Antibody mutations against a Streptomyces peptidase inhibitor

The target is a peptidase inhibitor family I36 protein from an unclassified Streptomyces: MPKHDPESCAIEHFCLYSRGQQEGARASYTKGTRDTALQNLPKGGWSAWNRTSEYWCLWTKPDYKGSKYRLNPGKKFDFEKIRSLLPSGDFRC

The starting antibody Fv, numbered sequentially along each chain, with its residues marked VH or VL below: VH: QVQLVESGGGVVQPGRSLRLSCAASGFTFSNTLIHWVRQAPGKGLEWVALISFNGGSKYYADSVKGRFTISRDNSKNTVYLQVNTLRAEDTALYYCARGPQDEYDISFTDIGYWGQGTLVTVSS VL: QSVLTQPPSVSAAPGQMVTISCSGSSSNIGLYGVSWYQHLPGTAPKLLIYDNKYRPSGIPDRFSGSKSGTSVTLGITGLQTGDEADYYCGTDDSDTDQNVFGGGTKLTVL

Backbone model:
């Protein structure tokens, strides 16, 4: 399986993956989601690549609930199941 | 009490290797980013590496890429830095540090609590 | 030379105030939150300010931070002799995908 392929996550998009290390099914966002199941990630996201210029807020439950994370512009990360997400700009989640 | 205690430093010849350890206590270790930061004698702070909560994401300074490996064992509350192919410029006090742990907030830039450091001297 | 530029030293008398600047670029300060660290001789570094302006618990409000464009400033009021230390700014850098520190500023309290 290709890893870290720039064409697999477009610039200025936030990509969320069904497995760790940016593997598995991919959902791509510019405005976020209340529920990753709507983008065919019913078990949530387990890794991400933030190819935007904004911080993004990530939550472990739908509707911006549960544990929360804030991921820096440009970064890849592995985390717990993510079920909702939004760009945060400069404010903290 | 939050504690981070580094160990494994020493005097070694160029080209040799060391394994630095950082033992953590007093907080939920498995929910924290861990950094290594070093300071060479008479110099400023230099960031070396970081590792994600489960070890799945790792970042390195260009000066150490390919030679240093960060890892962690959450069952032992310990993070490691394998330092290979040591050079004179790697001589430094090596700090282990964590991000702020008020929430599950990922911060690559906020290095909240630092250990006391372990000294690595690379000398022939 | 660090990609984050700080003055090498600053000084002021006890009770006065001082500011310490840290200048960077759109790939670092312009993109990421900035932290400030106090490094007292013989101790581990200590986080004073995170995400440009927030203080961790236990840091008195005489320490403050601000950002304007690609520069940040640490302000210290009511200077005490115990504030004599090295101060570093730190942030991420998208060009190198690394954390970076400024070169440090030595504060002398006269």
């Amino acid at each position: 399986m290709p890893k870290h392929d720039p064409e697999s996550c477009a610039i200025e998009h936030f990509c969320l993956y069904s497995r760790g290390q940016q593997e598995g099914a991919r959902a791509s966002y510019t405005k976020g989601t209340r529920d990753t199941a709507l983008q065919n990630l019913p078990k949530g996201g387990w890794s991400a690549w933030n190819r935007t210029s904004e911080y993004w807020c990530l939550w472990t439950k739908p509707d911006y609930k549960g544990s929360k994370y804030r991921l820096n512009p440009g970064k890849k990360f592995d985390f717990e199941k993510i079920r909702s997400l939004l760009p945060s700009g400069d404010f903290r989640c | 009490q939050v504690q981070l205690v580094e160990s494994g430093g020493g005097v070694v010849q160029p080209g040799r290797s060391l394994r630095l350890s950082c033992a953590a206590s007093g907080f939920t270790f498995s929910n924290t980013l861990i950094h290594w930061v070093r300071q060479a004698p008479g110099k400023g702070l230099e960031w070396v590496a970081l590792i994600s909560f489960n070890g799945g994401s790792k970042y390195y300074a260009d000066s150490v890429k390919g030679r240093f490996t960060i890892s962690r064992d959450n069952s032992k509350n310990t993070v490691y830095l394998q330092v290979n192919t040591l050079r004179a410029e790697d001589t430094a006090l090596y700090y282990c540090a964590r991000g702020p742990q008020d929430e599950y907030d990922i911060s690559f830039t906020d290095i909240g609590y630092w250990g006391q450091g372990t000294l690595v001297t690379v000398s022939s | 030379q660090s990609v984050l530029t700080q003055p090498p030293s600053v000084s002021a008398a006890p009770g006065q105030m001082v500011t310490i600047s840290c200048s960077g670029s759109s790939s670092n300060i312009g993109l990421y939150g900035v932290s400030w660290y106090q490094h007292l001789p013989g101790t581990a570094p200590k986080l004073l300010i995170y995400d440009n302006k927030y203080r961790p618990s236990g840091i008195p409000d005489r320490f403050s931070g601000s950002k304007s464009g690609t520069s940040v400033t640490l302000g210290i009021t009511g200077l005490q002799t115990g504030d004599e230390a090295d101060y570093y700014c730190g942030t991420d850098d998208s060009d190198t995908d690394q954390n970076v520190f400024g070169g440090g500023t030595k504060l002398t309290v006269l």

All structures and binding effects here are computed, not measured.

Do arginine in place of VH Asn31 and valine in place of VH Ile106 impair binding? Result: No, predicted binding improves. VH Arg31 forms a new salt bridge with target Glu80, while the smaller VH Val106 keeps Phe77 but loses Tyr69. Neither mutation can be credited alone. This mutant becomes the working design.

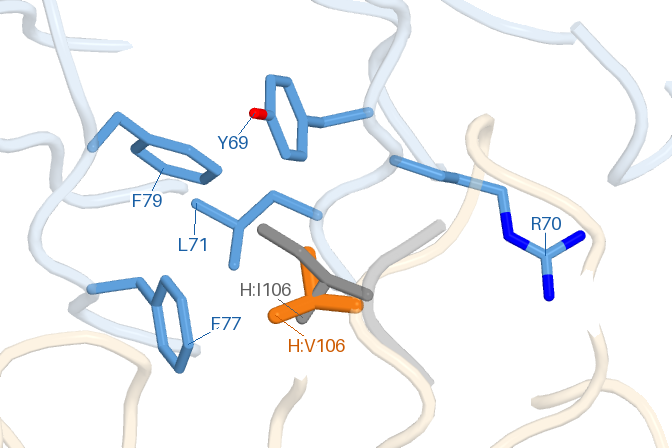
Valine in place of VH Ile106 near target Tyr69, Phe77 and Phe79, with the old side chain gray, the new orange and the target blue. Here and below, any dashes link polar atoms that lie close in one sampled model; the text follows the consensus of the predictions, so the two can differ.

What is the verdict on threonine in place of VH Arg31 with valine in place of VL Tyr54? Result: Predicted to be neutral. The Glu80 salt bridge and most packing against Arg92 disappear, suggesting neither is essential. The working design stays.

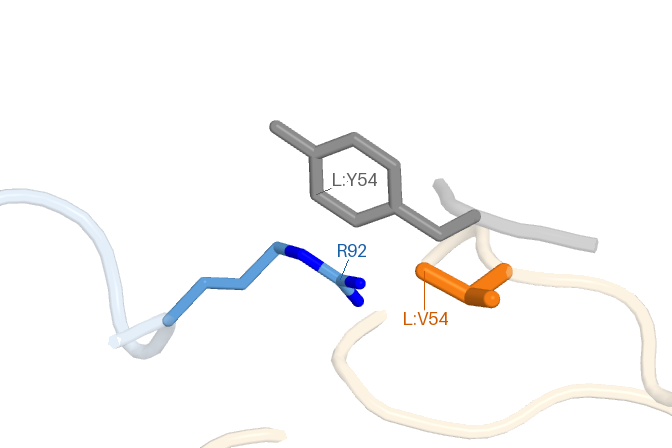
Valine in place of VL Tyr54 near target Arg92.

Would I regret ordering tryptophan in place of VL Tyr32? Result: Probably; predicted binding is far worse. The tyrosine rests against Tyr55, Asn72 and Pro73 and hydrogen-bonds to the Pro73 backbone. The mutant has no reliable pose, so crowding by the larger ring is only a guess.

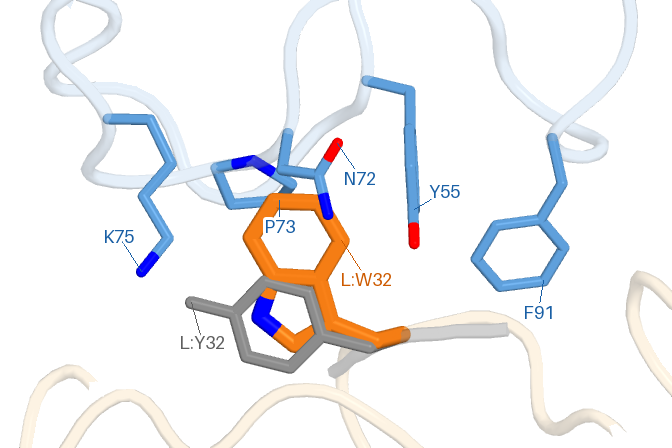
Tryptophan in place of VL Tyr32, overlaid on the earlier pose, near target Tyr55, Asn72 and Pro73.

Does valine in place of VL Gly33 impair binding? Result: No, predicted binding improves. The backbone hydrogen bond to Tyr55 survives, and the new side chain lies against Tyr55 and Phe91, probably filling aromatic-lined space that glycine leaves empty. This becomes the working design.

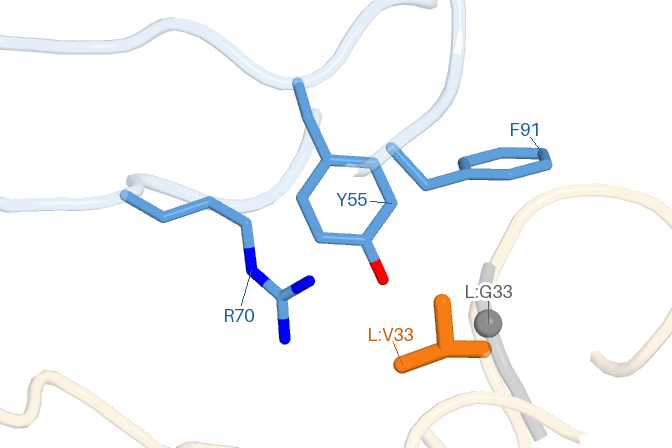
Valine in place of VL Gly33 near target Tyr55, Arg70 and Phe91.

And the verdict on glutamine in place of VL Tyr32? Result: Detrimental, by prediction. Glutamine keeps the Pro73 backbone bond and hydrogen-bonds to Tyr55 and Asn72, but loses the ring's packing on Asn72 and Pro73. Since tryptophan also fares poorly, tyrosine's particular shape seems to matter.

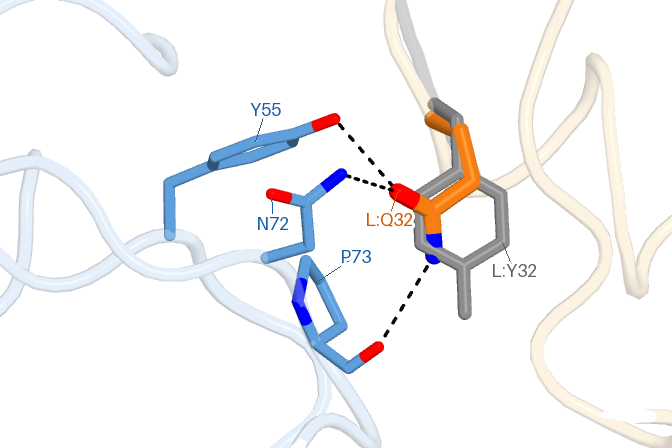
Glutamine in place of VL Tyr32 near target Tyr55, Asn72 and Pro73.

Would I regret ordering asparagine in place of VH Leu33, threonine in place of VH Ser57 and leucine in place of VH Pro100? Result: No, binding is expected to improve. VH Asn33 still touches Phe77, and VH Thr57 keeps serine's contacts while adding a hydrogen bond to the Asp78 backbone. VH position 100 makes no lasting contact either way. Nearby, VH Phe53 shifts from Tyr69 and Phe77 to Asp78 and Phe79. The credit cannot be divided, and all three mutations enter the working design.

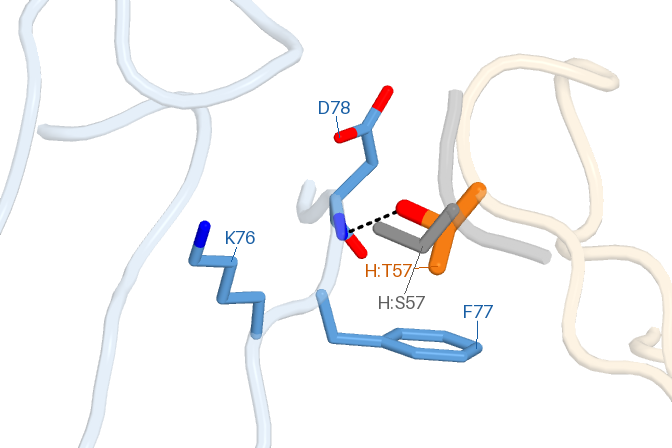
Threonine in place of VH Ser57 near target Lys76, Phe77 and Asp78.

Do glutamate in place of VH Tyr59 and leucine in place of VL Val33 impair binding? Result: Yes, predicted binding falls sharply. Glutamate gives up tyrosine's packing on Lys75 and its hydrogen bond to the Lys76 backbone, and forms no salt bridge with either lysine. Leucine keeps Tyr55 but loses Phe91. Either could be responsible.

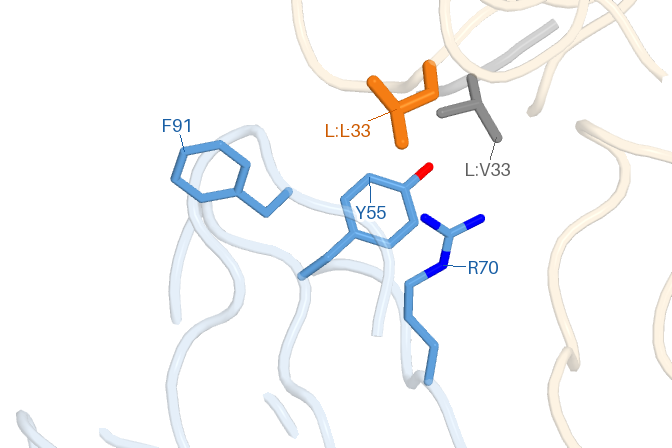
Leucine in place of VL Val33 near target Tyr55, Arg70 and Phe91.

What is the verdict on glycine in place of VH Asn54, tyrosine in place of VH Phe108 and tyrosine in place of VL Asp51? Result: Predicted to be strongly detrimental. Glycine loses the hydrogen bond to Asp78, and VL Tyr51 trades salt bridges with Arg70 and Arg92 for uncharged contacts. VH Tyr108 touches the same residues as phenylalanine. The lost polar pairings are plausible causes, though not separated here.

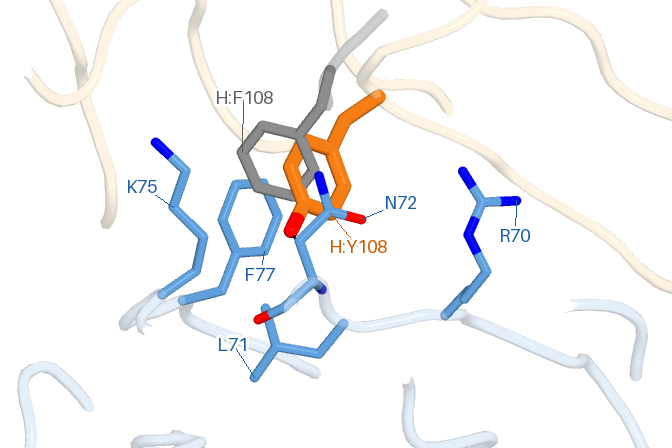
Tyrosine in place of VH Phe108 near target Leu71, Asn72, Lys75 and Phe77.

Would I regret ordering glutamine in place of VH Tyr59 with tryptophan in place of VH Tyr104? Result: Probably; modelled binding gets worse. Tryptophan keeps Lys68 and Cys93 and also reaches Arg70 and Arg92, but glutamine loses hold of Lys75 and Lys76. The added packing apparently does not compensate.

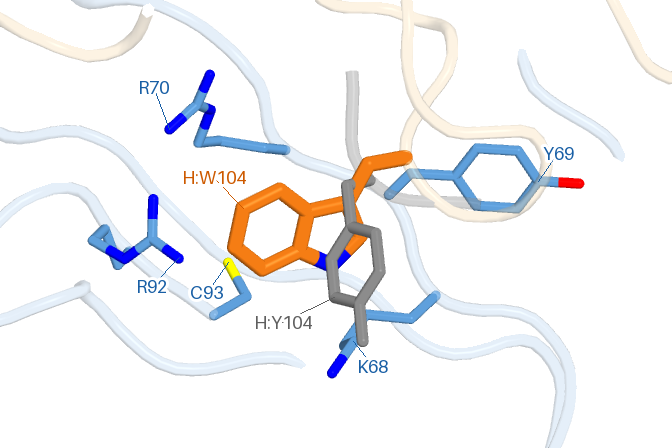
Tryptophan in place of VH Tyr104 near target Lys68, Arg70, Arg92 and Cys93.

Does serine in place of VL Asp51 impair binding? Result: Yes, binding is predicted to weaken. A hydrogen bond to Arg70 replaces the salt bridges with Arg70 and Arg92, and packing on Phe91 and Arg92 goes. This single mutation suggests that the paired arginines favor a negative charge.

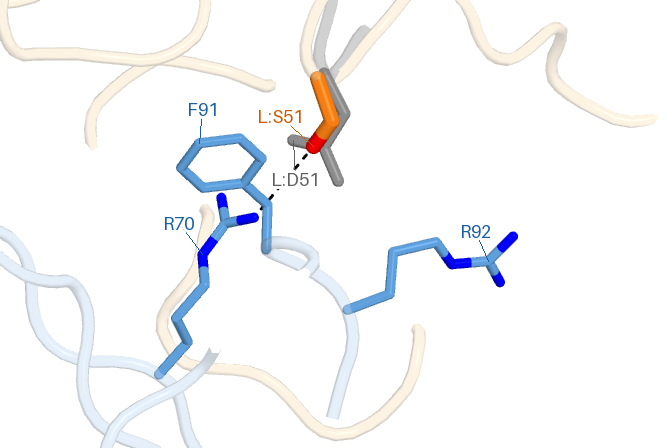
Serine in place of VL Asp51 near target Arg70, Phe91 and Arg92.

And the verdict on alanine in place of VL Asp92? Result: Strongly detrimental in the prediction. Aspartate hydrogen-bonds to Asn72 and forms a salt bridge with Lys75, and a methyl group can do neither. VH contacts with Asp78 also vanish, so this residue may help seat the whole antibody.

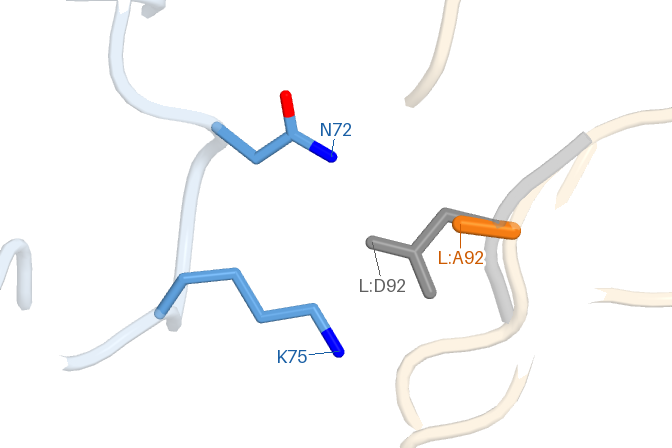
Alanine in place of VL Asp92 near target Asn72 and Lys75.

Would I regret ordering glutamine in place of VL Tyr54? Result: Not really; predicted binding is about the same. Like valine earlier, glutamine only grazes Arg92, so the ring's packing there appears dispensable. The working design keeps tyrosine.

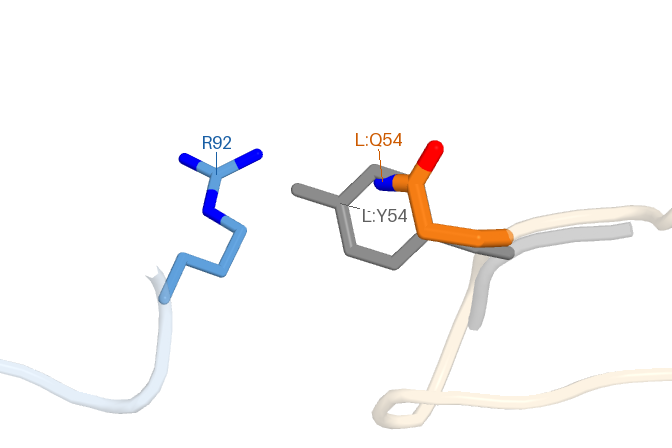
Glutamine in place of VL Tyr54 near target Arg92.

Does arginine in place of VH Tyr104 impair binding? Result: No; predicted binding is left intact. Packing on Lys68 and Cys93 gives way to glancing contact with Lys68 and Tyr69, suggesting this position contributes little. The working design is unchanged.

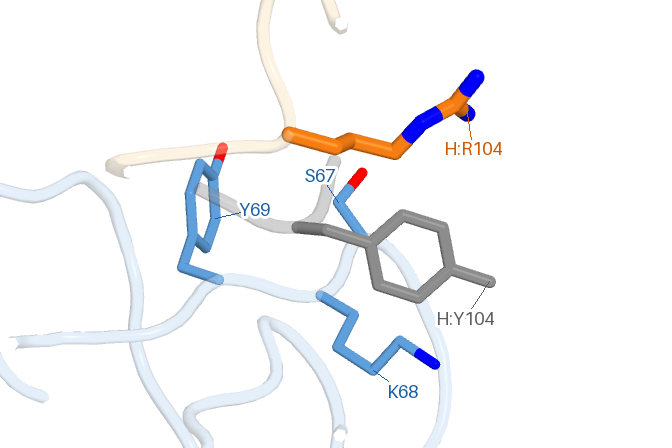
Arginine in place of VH Tyr104, with the old binder overlaid on the new pose, near target Ser67, Lys68 and Tyr69.

What is the verdict on tryptophan in place of VH Tyr59, phenylalanine in place of VH Tyr104 and serine in place of VL Asn52? Result: Predicted to be strongly detrimental. Tryptophan loses the Lys75 packing and Lys76 backbone bond, phenylalanine only brushes Lys68 and Tyr69, and serine drops a faint contact with Phe91. Because VH position 104 tolerates arginine, losing VH Tyr59 is the likeliest cause.

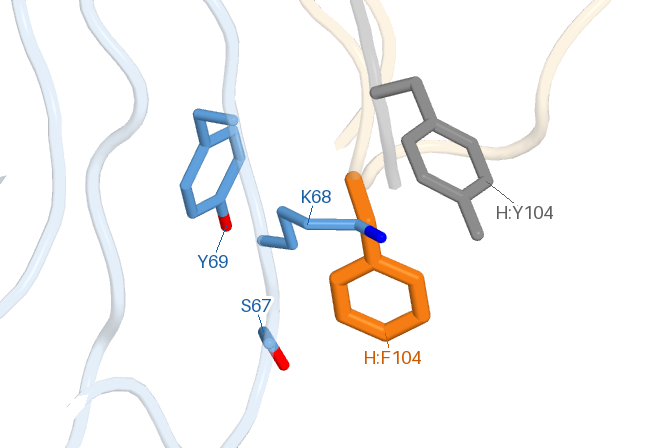
Phenylalanine in place of VH Tyr104, with the old binder overlaid on the new pose, near target Ser67, Lys68 and Tyr69.

Would I regret ordering serine in place of VH Gly56? Result: Probably; computed binding gets worse. Glycine hardly meets Gln21 or Asp78, whereas the serine residue hydrogen-bonds to both. However, VH Phe53 and VH Asn54 lose contacts with Asp78, and VH Asn33 leaves Phe77. The new side chain may displace better interactions.

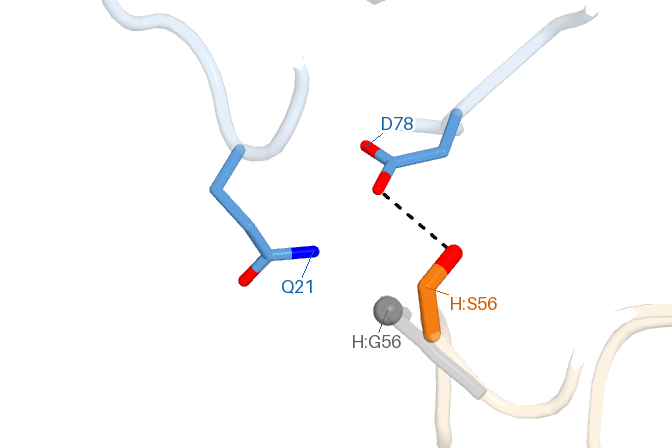
Serine in place of VH Gly56 near target Gln21 and Asp78.

Do glycine in place of VH Thr57 and isoleucine in place of VL Leu31 impair binding? Result: Yes, predicted binding drops steeply. Glycine loses the Phe77 packing and the hydrogen bonds to Asp78, while isoleucine loses leucine's fit against Ser53 and Pro73. Both chains loosen their contacts, so neither mutation can be singled out.

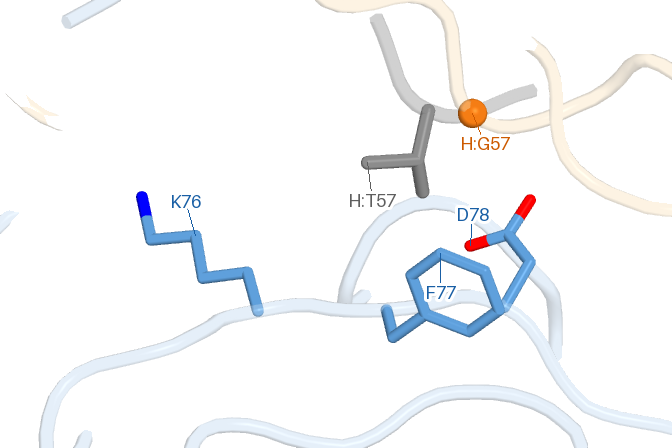
Glycine in place of VH Thr57 near target Lys76, Phe77 and Asp78.

And the verdict on threonine in place of VH Tyr59 with glutamate in place of VL Asp51? Result: Detrimental, by prediction. Glutamate preserves the salt bridges with Arg70 and Arg92, though not the packing on Arg92. Threonine loses Lys75 and Lys76, which again points to VH Tyr59 without isolating it.

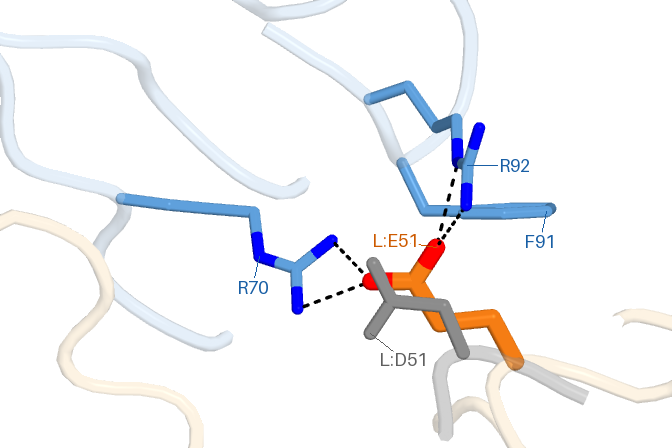
Glutamate in place of VL Asp51 near target Arg70, Phe91 and Arg92.

The best design overall is predicted to bind far better than the start, with a confidently modelled interface. It carries VH Arg31, VH Asn33, VH Thr57, VH Leu100, VH Val106 and VL Val33: VH: QVQLVESGGGVVQPGRSLRLSCAASGFTFSRTNIHWVRQAPGKGLEWVALISFNGGTKYYADSVKGRFTISRDNSKNTVYLQVNTLRAEDTALYYCARGLQDEYDVSFTDIGYWGQGTLVTVSS VL: QSVLTQPPSVSAAPGQMVTISCSGSSSNIGLYVVSWYQHLPGTAPKLLIYDNKYRPSGIPDRFSGSKSGTSVTLGITGLQTGDEADYYCGTDDSDTDQNVFGGGTKLTVL

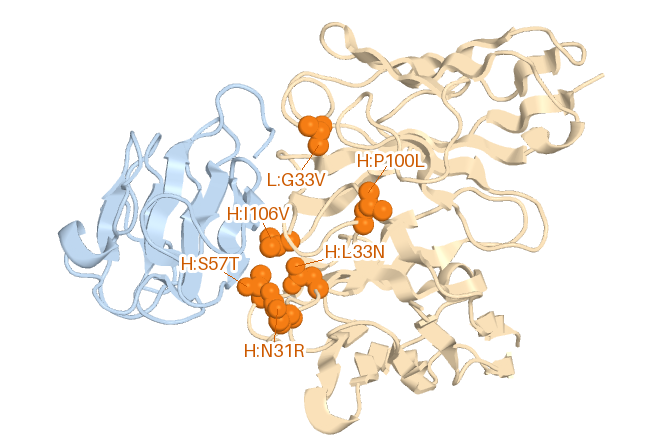
The final complex, with the target pale blue, the binder pale orange and side chains that differ from the start as orange spheres.

The predictions favor acidic partners for the target's basic residues: VL Asp92 at Lys75 and VL Asp51 at Arg70 and Arg92. They also favor tyrosine at VL 32 against Asn72 and Pro73, and a compact hydrophobic valine at VL 33 against Tyr55 and Phe91. In the final model, VH Val106 and VH Phe108 cover Phe77, while VH Asn54 and VH Thr57 hydrogen-bond to Asp78. Tyrosine at VH 59 looks worth keeping for Lys75 and Lys76, although it is only ever replaced alongside other mutations.

VL 54 and VH 104 appear more forgiving. The predictions argue against neutralizing VL Asp51 or VL Asp92, replacing VL Tyr32, or adding a side chain at VH Gly56, where new hydrogen bonds come at the expense of existing contacts.